# Varying a nanobody against a bacterial ABM domain-containing protein

Target, a bacterial ABM domain-containing protein: MIITVARVTDLDRFLEIFRTLGAEKRGEHGCRSARVYIDPDDAQRVWSIFDWDEKDYAGFLLDPEIPAIARQLALQGPPVHVDAAIELEA

Starting nanobody (VHH), numbered sequentially along its chain: QVQLQESGGGLVQAGGSLRVSCAASGRTVSDLSMAWFRQAPGKEREFLAAMTNDGRTHYGDSVRGRFTISRDYAKNSVDLQLDGLRPEDTAVYYCAADSNPLIFPWFDNYEYWGQGTQVTVSS

Predicted complex (target, then binder):
């Protein structure tokens, strides 16, 4: 599971590219599903939860076609991968 | 805390070569994602090359085939070999590093930056 946080300048534009060109590229790198959540305290902050192996995500980050797609996503900066602060069995 | 120190800049004739080096302190280079950028006066900062903590590399389109990024574990440095230099390569060359292994290498949102080293290419 991969979790990222990004800030966007235009949510509709972000979602349009995220579900089209972004989905195609994620699928090429083994992503199985994606969910986008809007931060309740900041409408420009999006949280994305992916069913994605970490090694495949690492390959996605290095794909030379991603910069052109990213420029269309209305991002204020790069999506940031976040790790769990803690992992519990209950 | 990571500190980065660039070296190896200078004046070189067109067609020449130069090696710039980025020494890291506080962390081993094998624990960092590291990159080189450059910025010429009046231009935006440009991504040149990156190396992930596990040694994979990525190059910007303008320098692919001419510049080579490598690590030197003895010096705890990441170096950029600059070959086939042209006057348009004249810029301040910056080293950057991040402790997160899962970042996009071409974004300039790295945690740590060096102060830069000047490379000047004369015609």
């Amino acid at each position: 599971m991969i979790i990222t946080v990004a800030r966007v300048t235009d949510l509709d534009r972000f979602l349009e590219i995220f579900r089209t060109l972004g989905a195609e590229k994620r699928g090429e790198h083994g992503c199985r599903s994606a969910r986008v959540y809007i931060d309740p305290d900041d409408a420009q902050r999006v949280w994305s939860i992916f069913d994605w192996d970490e090694k495949d995500y690492a390959g996605f980050l290095l794909d030379p076609e991603i910069p052109a797609i990213a420029r269309q996503l209305a991002l204020q900066g790069p999506p940031v991968h976040v790790d769990a602060a803690i992992e519990l069995e209950a | 805390q990571v500190q980065l120190q660039e070296s190896g800049g200078g004046l070189v004739q067109a067609g020449g070569s130069l090696r710039v080096s980025c020494a890291a302190s506080g962390r081993t280079v094998s624990d960092l994602s590291m990159a080189w950028f450059r910025q010429a006066p009046g231009k935006e900062r440009e991504f040149l090359a990156a190396m992930t903590n596990d040694g994979r590399t990525h190059y910007g389109d303008s320098v692919r085939g001419r510049f080579t990024i490598s690590r030197d574990y003895a010096k705890n440095s990441v170096d950029l070999q600059l070959d086939g230099l042209r006057p348009e390569d004249t810029a301040v060359y910056y080293c950057a590093a991040d402790s997160n292994p899962l970042i996009f290498p071409w974004f300039d949102n790295y945690e740590y930056w060096g102060q830069g080293t000047q490379v000047t290419v004369s015609s």

All structures and binding changes here are computed predictions, not experimental observations.

## 1. L102F/F104W/W106F/F107W

In the binder's CDR3 loop, Leu102 touches the target's Glu54, Tyr57, Ala58, Leu61 and His81. Phe104 meets target Phe60, Leu61, Ile66 and Pro79; Trp106 meets Leu61, Ile66 and Pro67; Phe107 meets Pro78. With all four replaced, does the binder become less sticky?

No, it is predicted to become stickier, and this variant becomes the template for further substitutions. Trp104 adds target Pro78, and Trp107 spreads onto Ala70, Leu75 and Gly77. Phe102 and Phe106 give up target Leu61, which binder Pro105 picks up, and Phe106 gains Ala70. The larger tryptophan rings plausibly cover more nonpolar surface, though no substitution can be credited alone.

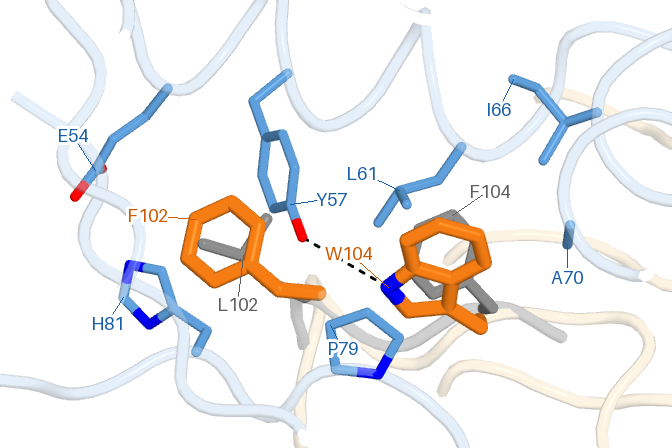
F104W and L102F, old side chains gray and new ones orange, with target residues including Tyr57, Leu61 and Pro79 in blue. Here and below, any dashes link polar atoms that lie close in one sampled model; only those that persist from model to model count as bonds in the text.

## 2. H58Y/N109V

Binder His58, in CDR2, lies against target Leu62 and Pro64 and hydrogen-bonds to the Leu62 backbone. Asn109, in CDR3, touches target Pro78. Is binding increased, decreased or unchanged?

Predicted binding is sharply decreased, with no reliable placement of the binder, so the template stays. Tyrosine may be too long for the histidine's space, or valine may disturb CDR3.

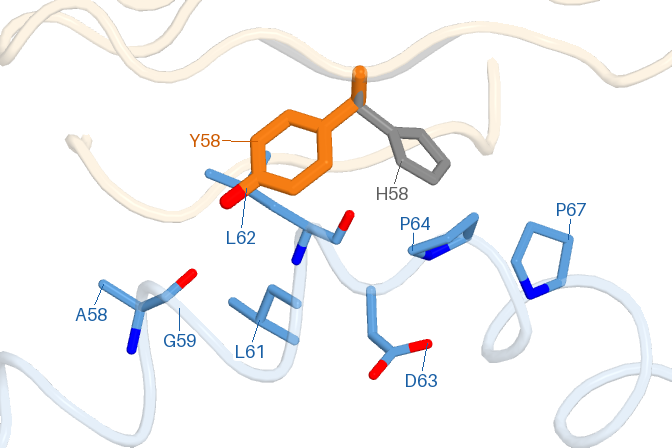
H58Y overlaid on the template's pose, near target Leu62 and Pro64.

## 3. R56I/H58N/F106Y/W107Y

Binder Arg56, in CDR2, touches target Ala58 and Leu62, beside His58. Phe106 covers target Ile66, Pro67 and Ala70, and Trp107 the stretch from Ala70 to Pro78. Do these substitutions compromise recognition?

Yes, severely, in the prediction, and no dependable complex emerges. Both CDR2 side chains shrink while two hydroxyls arrive at nonpolar surface, and any of these changes could be costly.

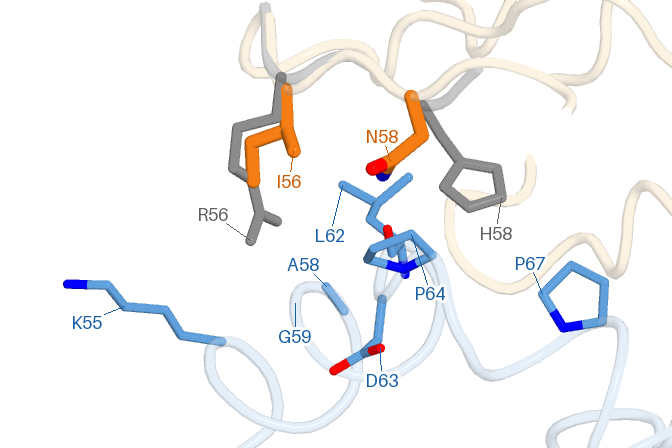
H58N and R56I overlaid on the template's pose, near target Ala58, Leu62 and Pro64.

## 4. H58K/W104F/F106Y/N109Y

Binder Trp104 spans target Phe60, Leu61, Ile66, Pro78 and Pro79, with His58, Phe106 and Asn109 contacting the surrounding surface. Would we regret ordering this variant?

Probably: predicted binding is much worse, and the binder's position is uncertain. Lysine brings charge toward target Leu62 and Pro64, and phenylalanine offers less surface than tryptophan, but the blame cannot be divided.

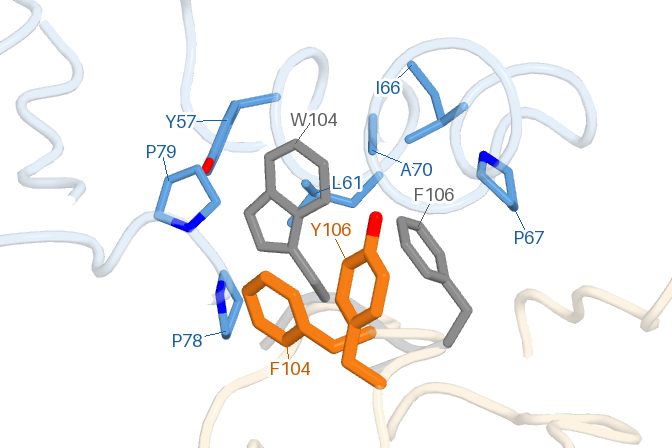
W104F and F106Y overlaid on the template's pose, near target Leu61, Ile66 and Pro67.

## 5. T52N/N109Q

Binder Thr52, in CDR2, touches target Leu62, and Asn109 touches Pro78. Would this variant bind any differently from the template?

Yes, it is predicted to bind far more weakly, without a trustworthy pose. Both positions stay polar and uncharged, so the contacts offer little explanation.

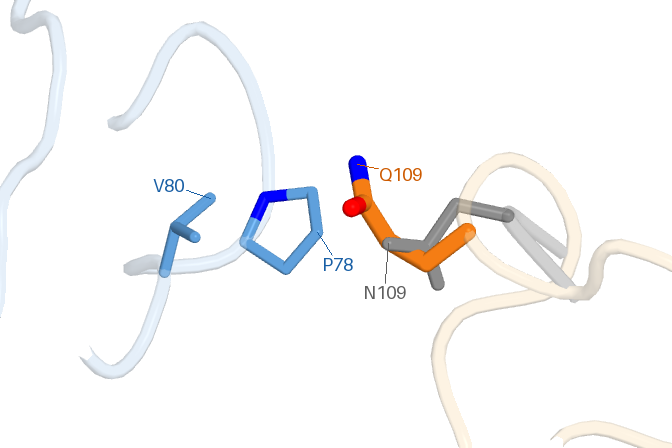
N109Q overlaid on the template's pose, beside target Pro78 and Val80.

## 6. F102I/N109Y

Binder Phe102 sits between the target helix bearing Glu54, Tyr57 and Ala58 and the loop residue His81. Asn109 adjoins target Pro78. Does this pair leave binding unchanged?

No, predicted binding falls steeply, and the docking is unresolved. Isoleucine lacks a flat face to offer target Tyr57 and His81, though the bulky tyrosine could equally be responsible.

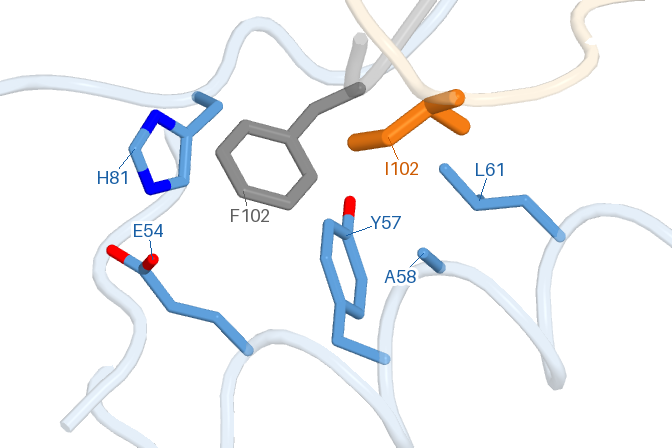
F102I overlaid on the template's pose, near target Tyr57 and His81.

## 7. F102G/W107F

Binder Phe102 lies against target Tyr57 and His81, and Trp107 against Ala70, Leu75, Gly77 and Pro78. Does this variant become less sticky?

Yes, much less by prediction, with no convincing bound arrangement. Glycine removes a side chain and loosens the backbone, while phenylalanine trims the other ring, so lost packing is a likely cause.

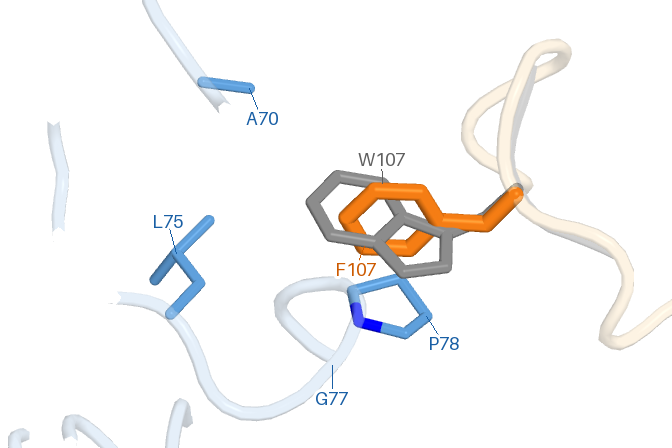
W107F beside target Ala70, Leu75, Gly77 and Pro78.

## 8. R56E/F102K

Binder Arg56 touches target Ala58 and Leu62, while Phe102's neighbors include target Glu54 and Tyr57. Should we classify binding as increased, decreased or unchanged?

Greatly decreased, according to the model, which cannot settle on a complex. Lysine might pair with target Glu54, but that apparently cannot offset losing a ring, reversing the charge at binder position 56, or both.

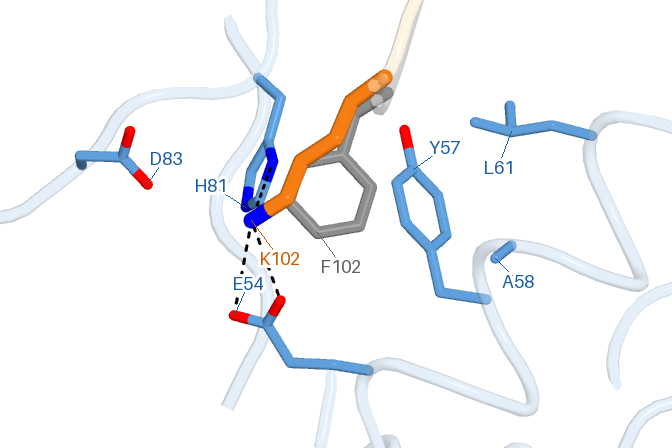
F102K near target Glu54, Tyr57, His81 and Asp83.

## 9. T52S/N109Q

Binder Thr52, against target Leu62, loses a methyl group; Asn109, against Pro78, gains a methylene. Is recognition compromised?

Yes, predicted recognition suffers badly, leaving the pose in doubt. N109Q is shared with variant 5, which casts suspicion on it without isolating it.

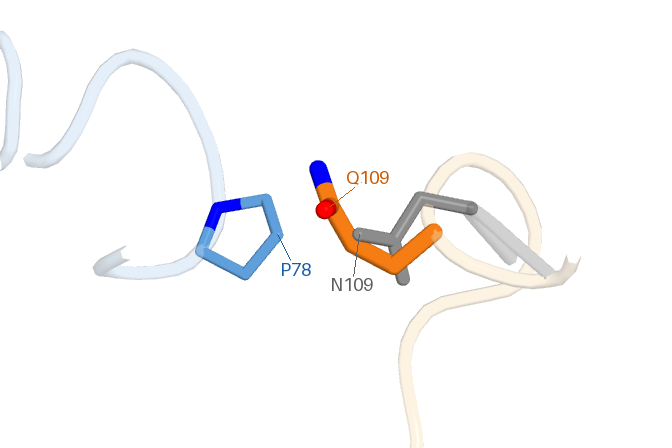
N109Q overlaid on the template's pose, beside target Pro78.

## 10. T52S/W104F

Binder Thr52 meets target Leu62, and Trp104 bridges the target's helical Leu61 and Ile66 and its loop prolines 78 and 79. Is this an order we would regret?

Probably, since predicted binding is far poorer and no credible pose appears. Phenylalanine served at position 104 in the starting design, so any need for tryptophan may depend on the neighboring residues.

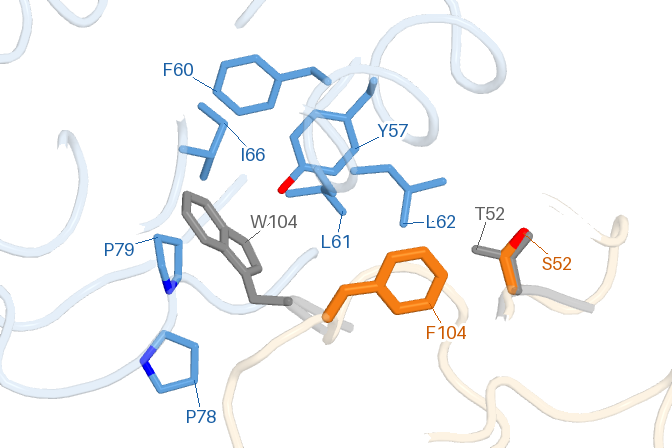
W104F and T52S overlaid on the template's pose, near target Leu61, Leu62 and Ile66.

## 11. F102Q/W107I

Binder Phe102 touches target Tyr57 and His81, while Trp107 reaches Leu75, Gly77 and Pro78. Would binding differ from the template's?

Yes, it is expected to be much weaker, and the interface cannot be placed reliably. Two broad rings disappear together, probably leaving both patches poorly covered.

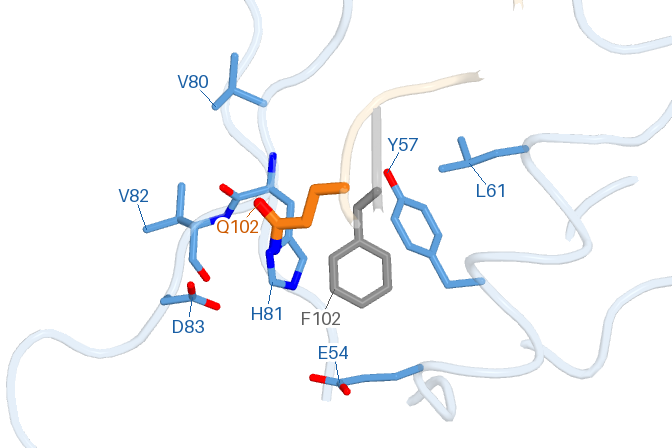
F102Q overlaid on the template's pose, near target Glu54, Tyr57 and His81.

## 12. H58L

Binder His58 contacts target Leu62 and Pro64 and hydrogen-bonds to the Leu62 backbone. Does leucine here leave binding unchanged?

No, predicted binding rises greatly, and this becomes the template. Leu58 keeps both packing partners and gives up the hydrogen bond. Here a single substitution earns the credit. A well-fitting hydrocarbon side chain probably suits these nonpolar residues better than histidine, which pays more to shed its water.

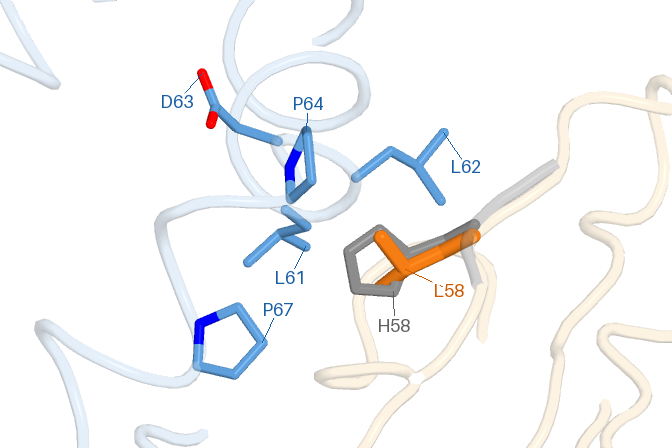
H58L beside target Leu62, Asp63 and Pro64.

## 13. T52Y/W107I

In the new template, binder Thr52 touches target Leu62, and Trp107 covers Leu75, Gly77 and Pro78. Does the binder become less sticky with this pair?

Yes, far less in the model, with no well-defined pose. Tyrosine may crowd CDR2, and isoleucine cannot match tryptophan's reach along the target loop.

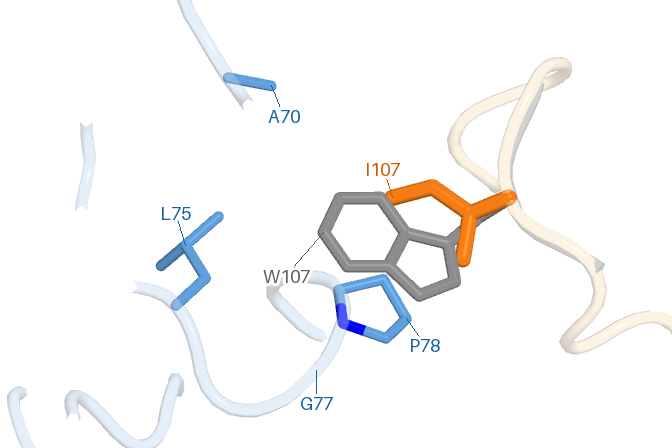
W107I near target Leu75, Gly77 and Pro78.

## 14. R56M/N109L

Binder Arg56 rests against target Leu62, and Asn109 against Pro78. With hydrophobic residues at both positions, is binding increased, decreased or unchanged?

Heavily decreased, by prediction, and the binding geometry is uncertain. Nonpolar partners alone do not explain this; the original polar groups may help with solvation or loop shape.

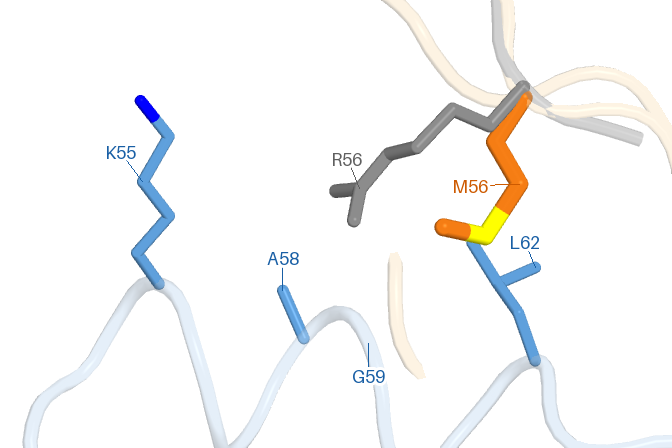
R56M overlaid on the template's pose, near target Ala58 and Leu62.

## 15. T52S/P105F

Binder Thr52 touches target Leu62, and Pro105, in CDR3, touches Leu61. Does this pair compromise recognition?

No, predicted recognition improves, and the variant becomes the template. Ser52 retains target Leu62, while Phe105 covers both leucines. Binder Trp104 gains target Ala70, and Phe106 loses Ile66. The added ring is a plausible source of the gain, although it is not tested alone. T52S, present in two much poorer variants, is evidently acceptable in this setting.

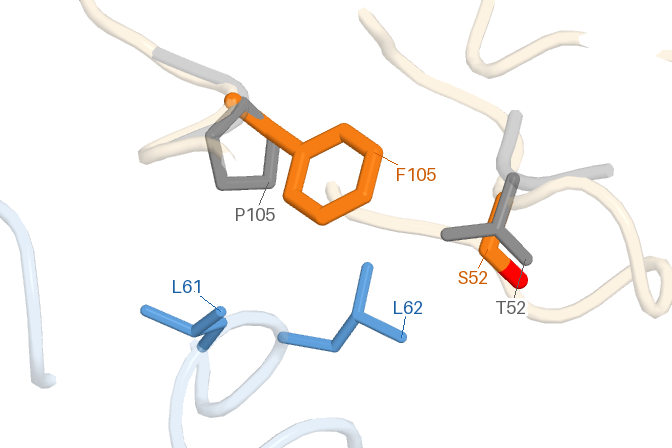
P105F and T52S beside target Leu61 and Leu62.

## 16. L58V/P101A/F106L/N109G

Binder Leu58 meets target Leu62 and Pro64. In CDR3, Pro101 grazes target Leu61, Phe106 covers Pro67 and Ala70, and Asn109 touches Pro78. Would we regret ordering these substitutions?

Probably: computed binding drops drastically, and no pose is secure. Every side chain shrinks, and losing proline while adding glycine may make CDR3 too flexible.

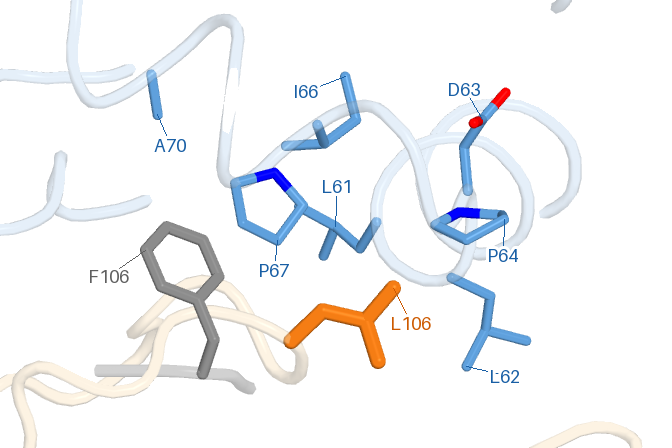
F106L near target Ile66, Pro67 and Ala70.

## 17. S52M/T57G/I103F/F106R

In CDR2, binder Ser52 contacts target Leu62 and Thr57 just brushes it. In CDR3, Ile103 skims target Leu61 and Phe106 meets Pro67 and Ala70. Would this variant bind differently from the template?

Yes, far more weakly in the prediction, with its placement unresolved. Arginine puts charge against a nonpolar patch, though crowding by methionine or phenylalanine could also contribute.

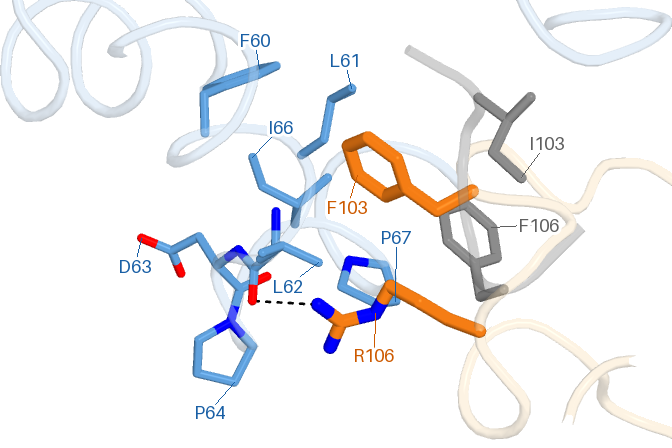
F106R and I103F near target Leu61, Ile66 and Pro67.

## 18. R56K/T57I/L58G/F102Y

Binder Arg56, Leu58 and, marginally, Thr57 touch target Leu62, with Leu58 also reaching Pro64. Phe102 contacts target Glu54, Tyr57, Ala58 and His81. Is binding left unchanged?

No, predicted binding goes far down. Tyr102 adds a hydrogen bond to target Glu54, Lys56 adds Gly59, Trp107 gains Ala70, and Ile57 remains marginal. However, Gly58 loses target Pro64 and scarcely reaches Leu62, and Asn109 leaves Pro78. Given variant 12, removing the binder's leucine is a likely cost.

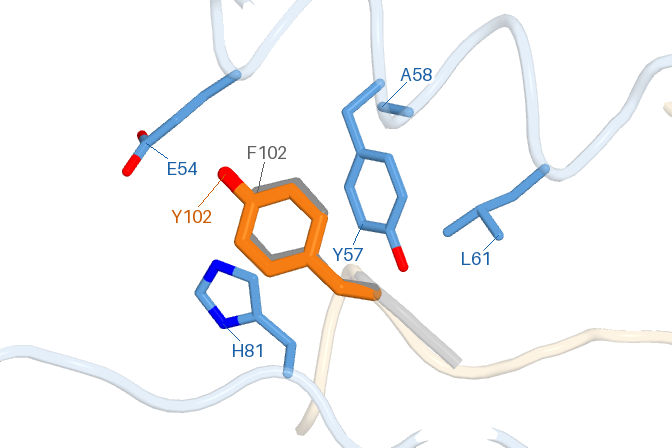
F102Y near target Glu54, Tyr57 and His81.

## 19. F102Y/F105P/F106W/W107F

Binder Phe102 adjoins target Glu54, Tyr57, Ala58 and His81. Phe105 covers the target's two leucines, Phe106 its Pro67 and Ala70, and Trp107 its Leu75, Gly77 and Pro78. With tyrosine at 102 and the other three restored to their starting residues, is the binder less sticky?

Yes, it is predicted to be much less so. Tyr102 again hydrogen-bonds to target Glu54, and Trp106 reaches Ile66. But Pro105 loses target Leu62, Phe107 loses Leu75, and Trp104 loses Ala70. The hydrogen bond apparently cannot compensate for the lost nonpolar packing.

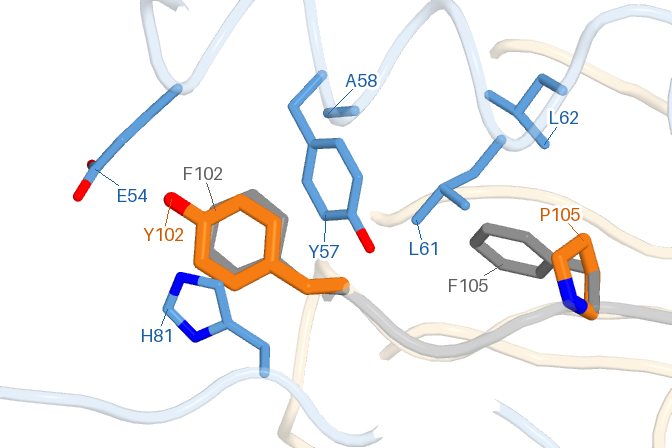
F102Y and F105P near target Glu54, Tyr57, Leu61 and Leu62.

## What the predictions favor

The best design is variant 15, carrying T52S/H58L/L102F/F104W/P105F/W106F/F107W. Its interface is confidently modelled, and it is predicted to bind far better than the starting nanobody.

Its sequence: QVQLQESGGGLVQAGGSLRVSCAASGRTVSDLSMAWFRQAPGKEREFLAAMSNDGRTLYGDSVRGRFTISRDYAKNSVDLQLDGLRPEDTAVYYCAADSNPFIWFFWDNYEYWGQGTQVTVSS

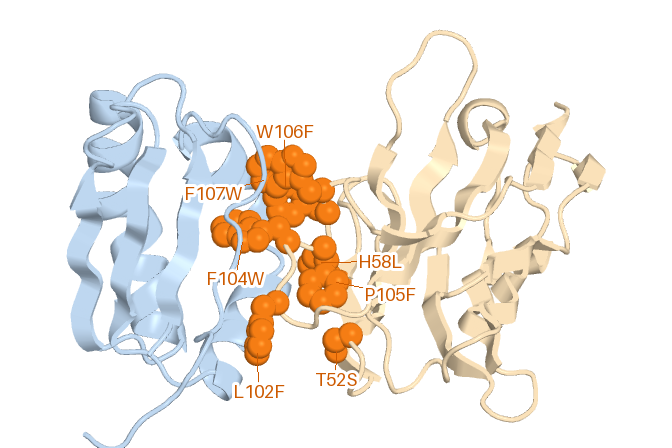
The final complex, with the target pale blue, the binder pale orange and side chains that differ from the start as orange spheres.

The predictions favor close nonpolar coverage of the target's Leu61, Leu62 and nearby prolines. The clearest preference is for leucine at binder position 58, against target Leu62 and Pro64, even at the price of a hydrogen bond. Small Ser52 and long Arg56 complete the binder's contacts around that target leucine.

In CDR3 they favor aromatic rings: Phe102 against target Tyr57 and His81, Trp104 between Leu61, Ile66 and Pro79, Phe105 over both leucines, Phe106 on Pro67 and Ala70, and Trp107 along Leu75, Gly77 and Pro78. Binder Asn109 is best retained, since every variant replacing it fares much worse.

These preferences mostly come from combined substitutions and so remain tentative. The predictions argue against shrinking the binder's rings or Leu58, putting charge at positions 102 or 106, adding bulk at 52, and trading nonpolar coverage for an extra hydrogen bond.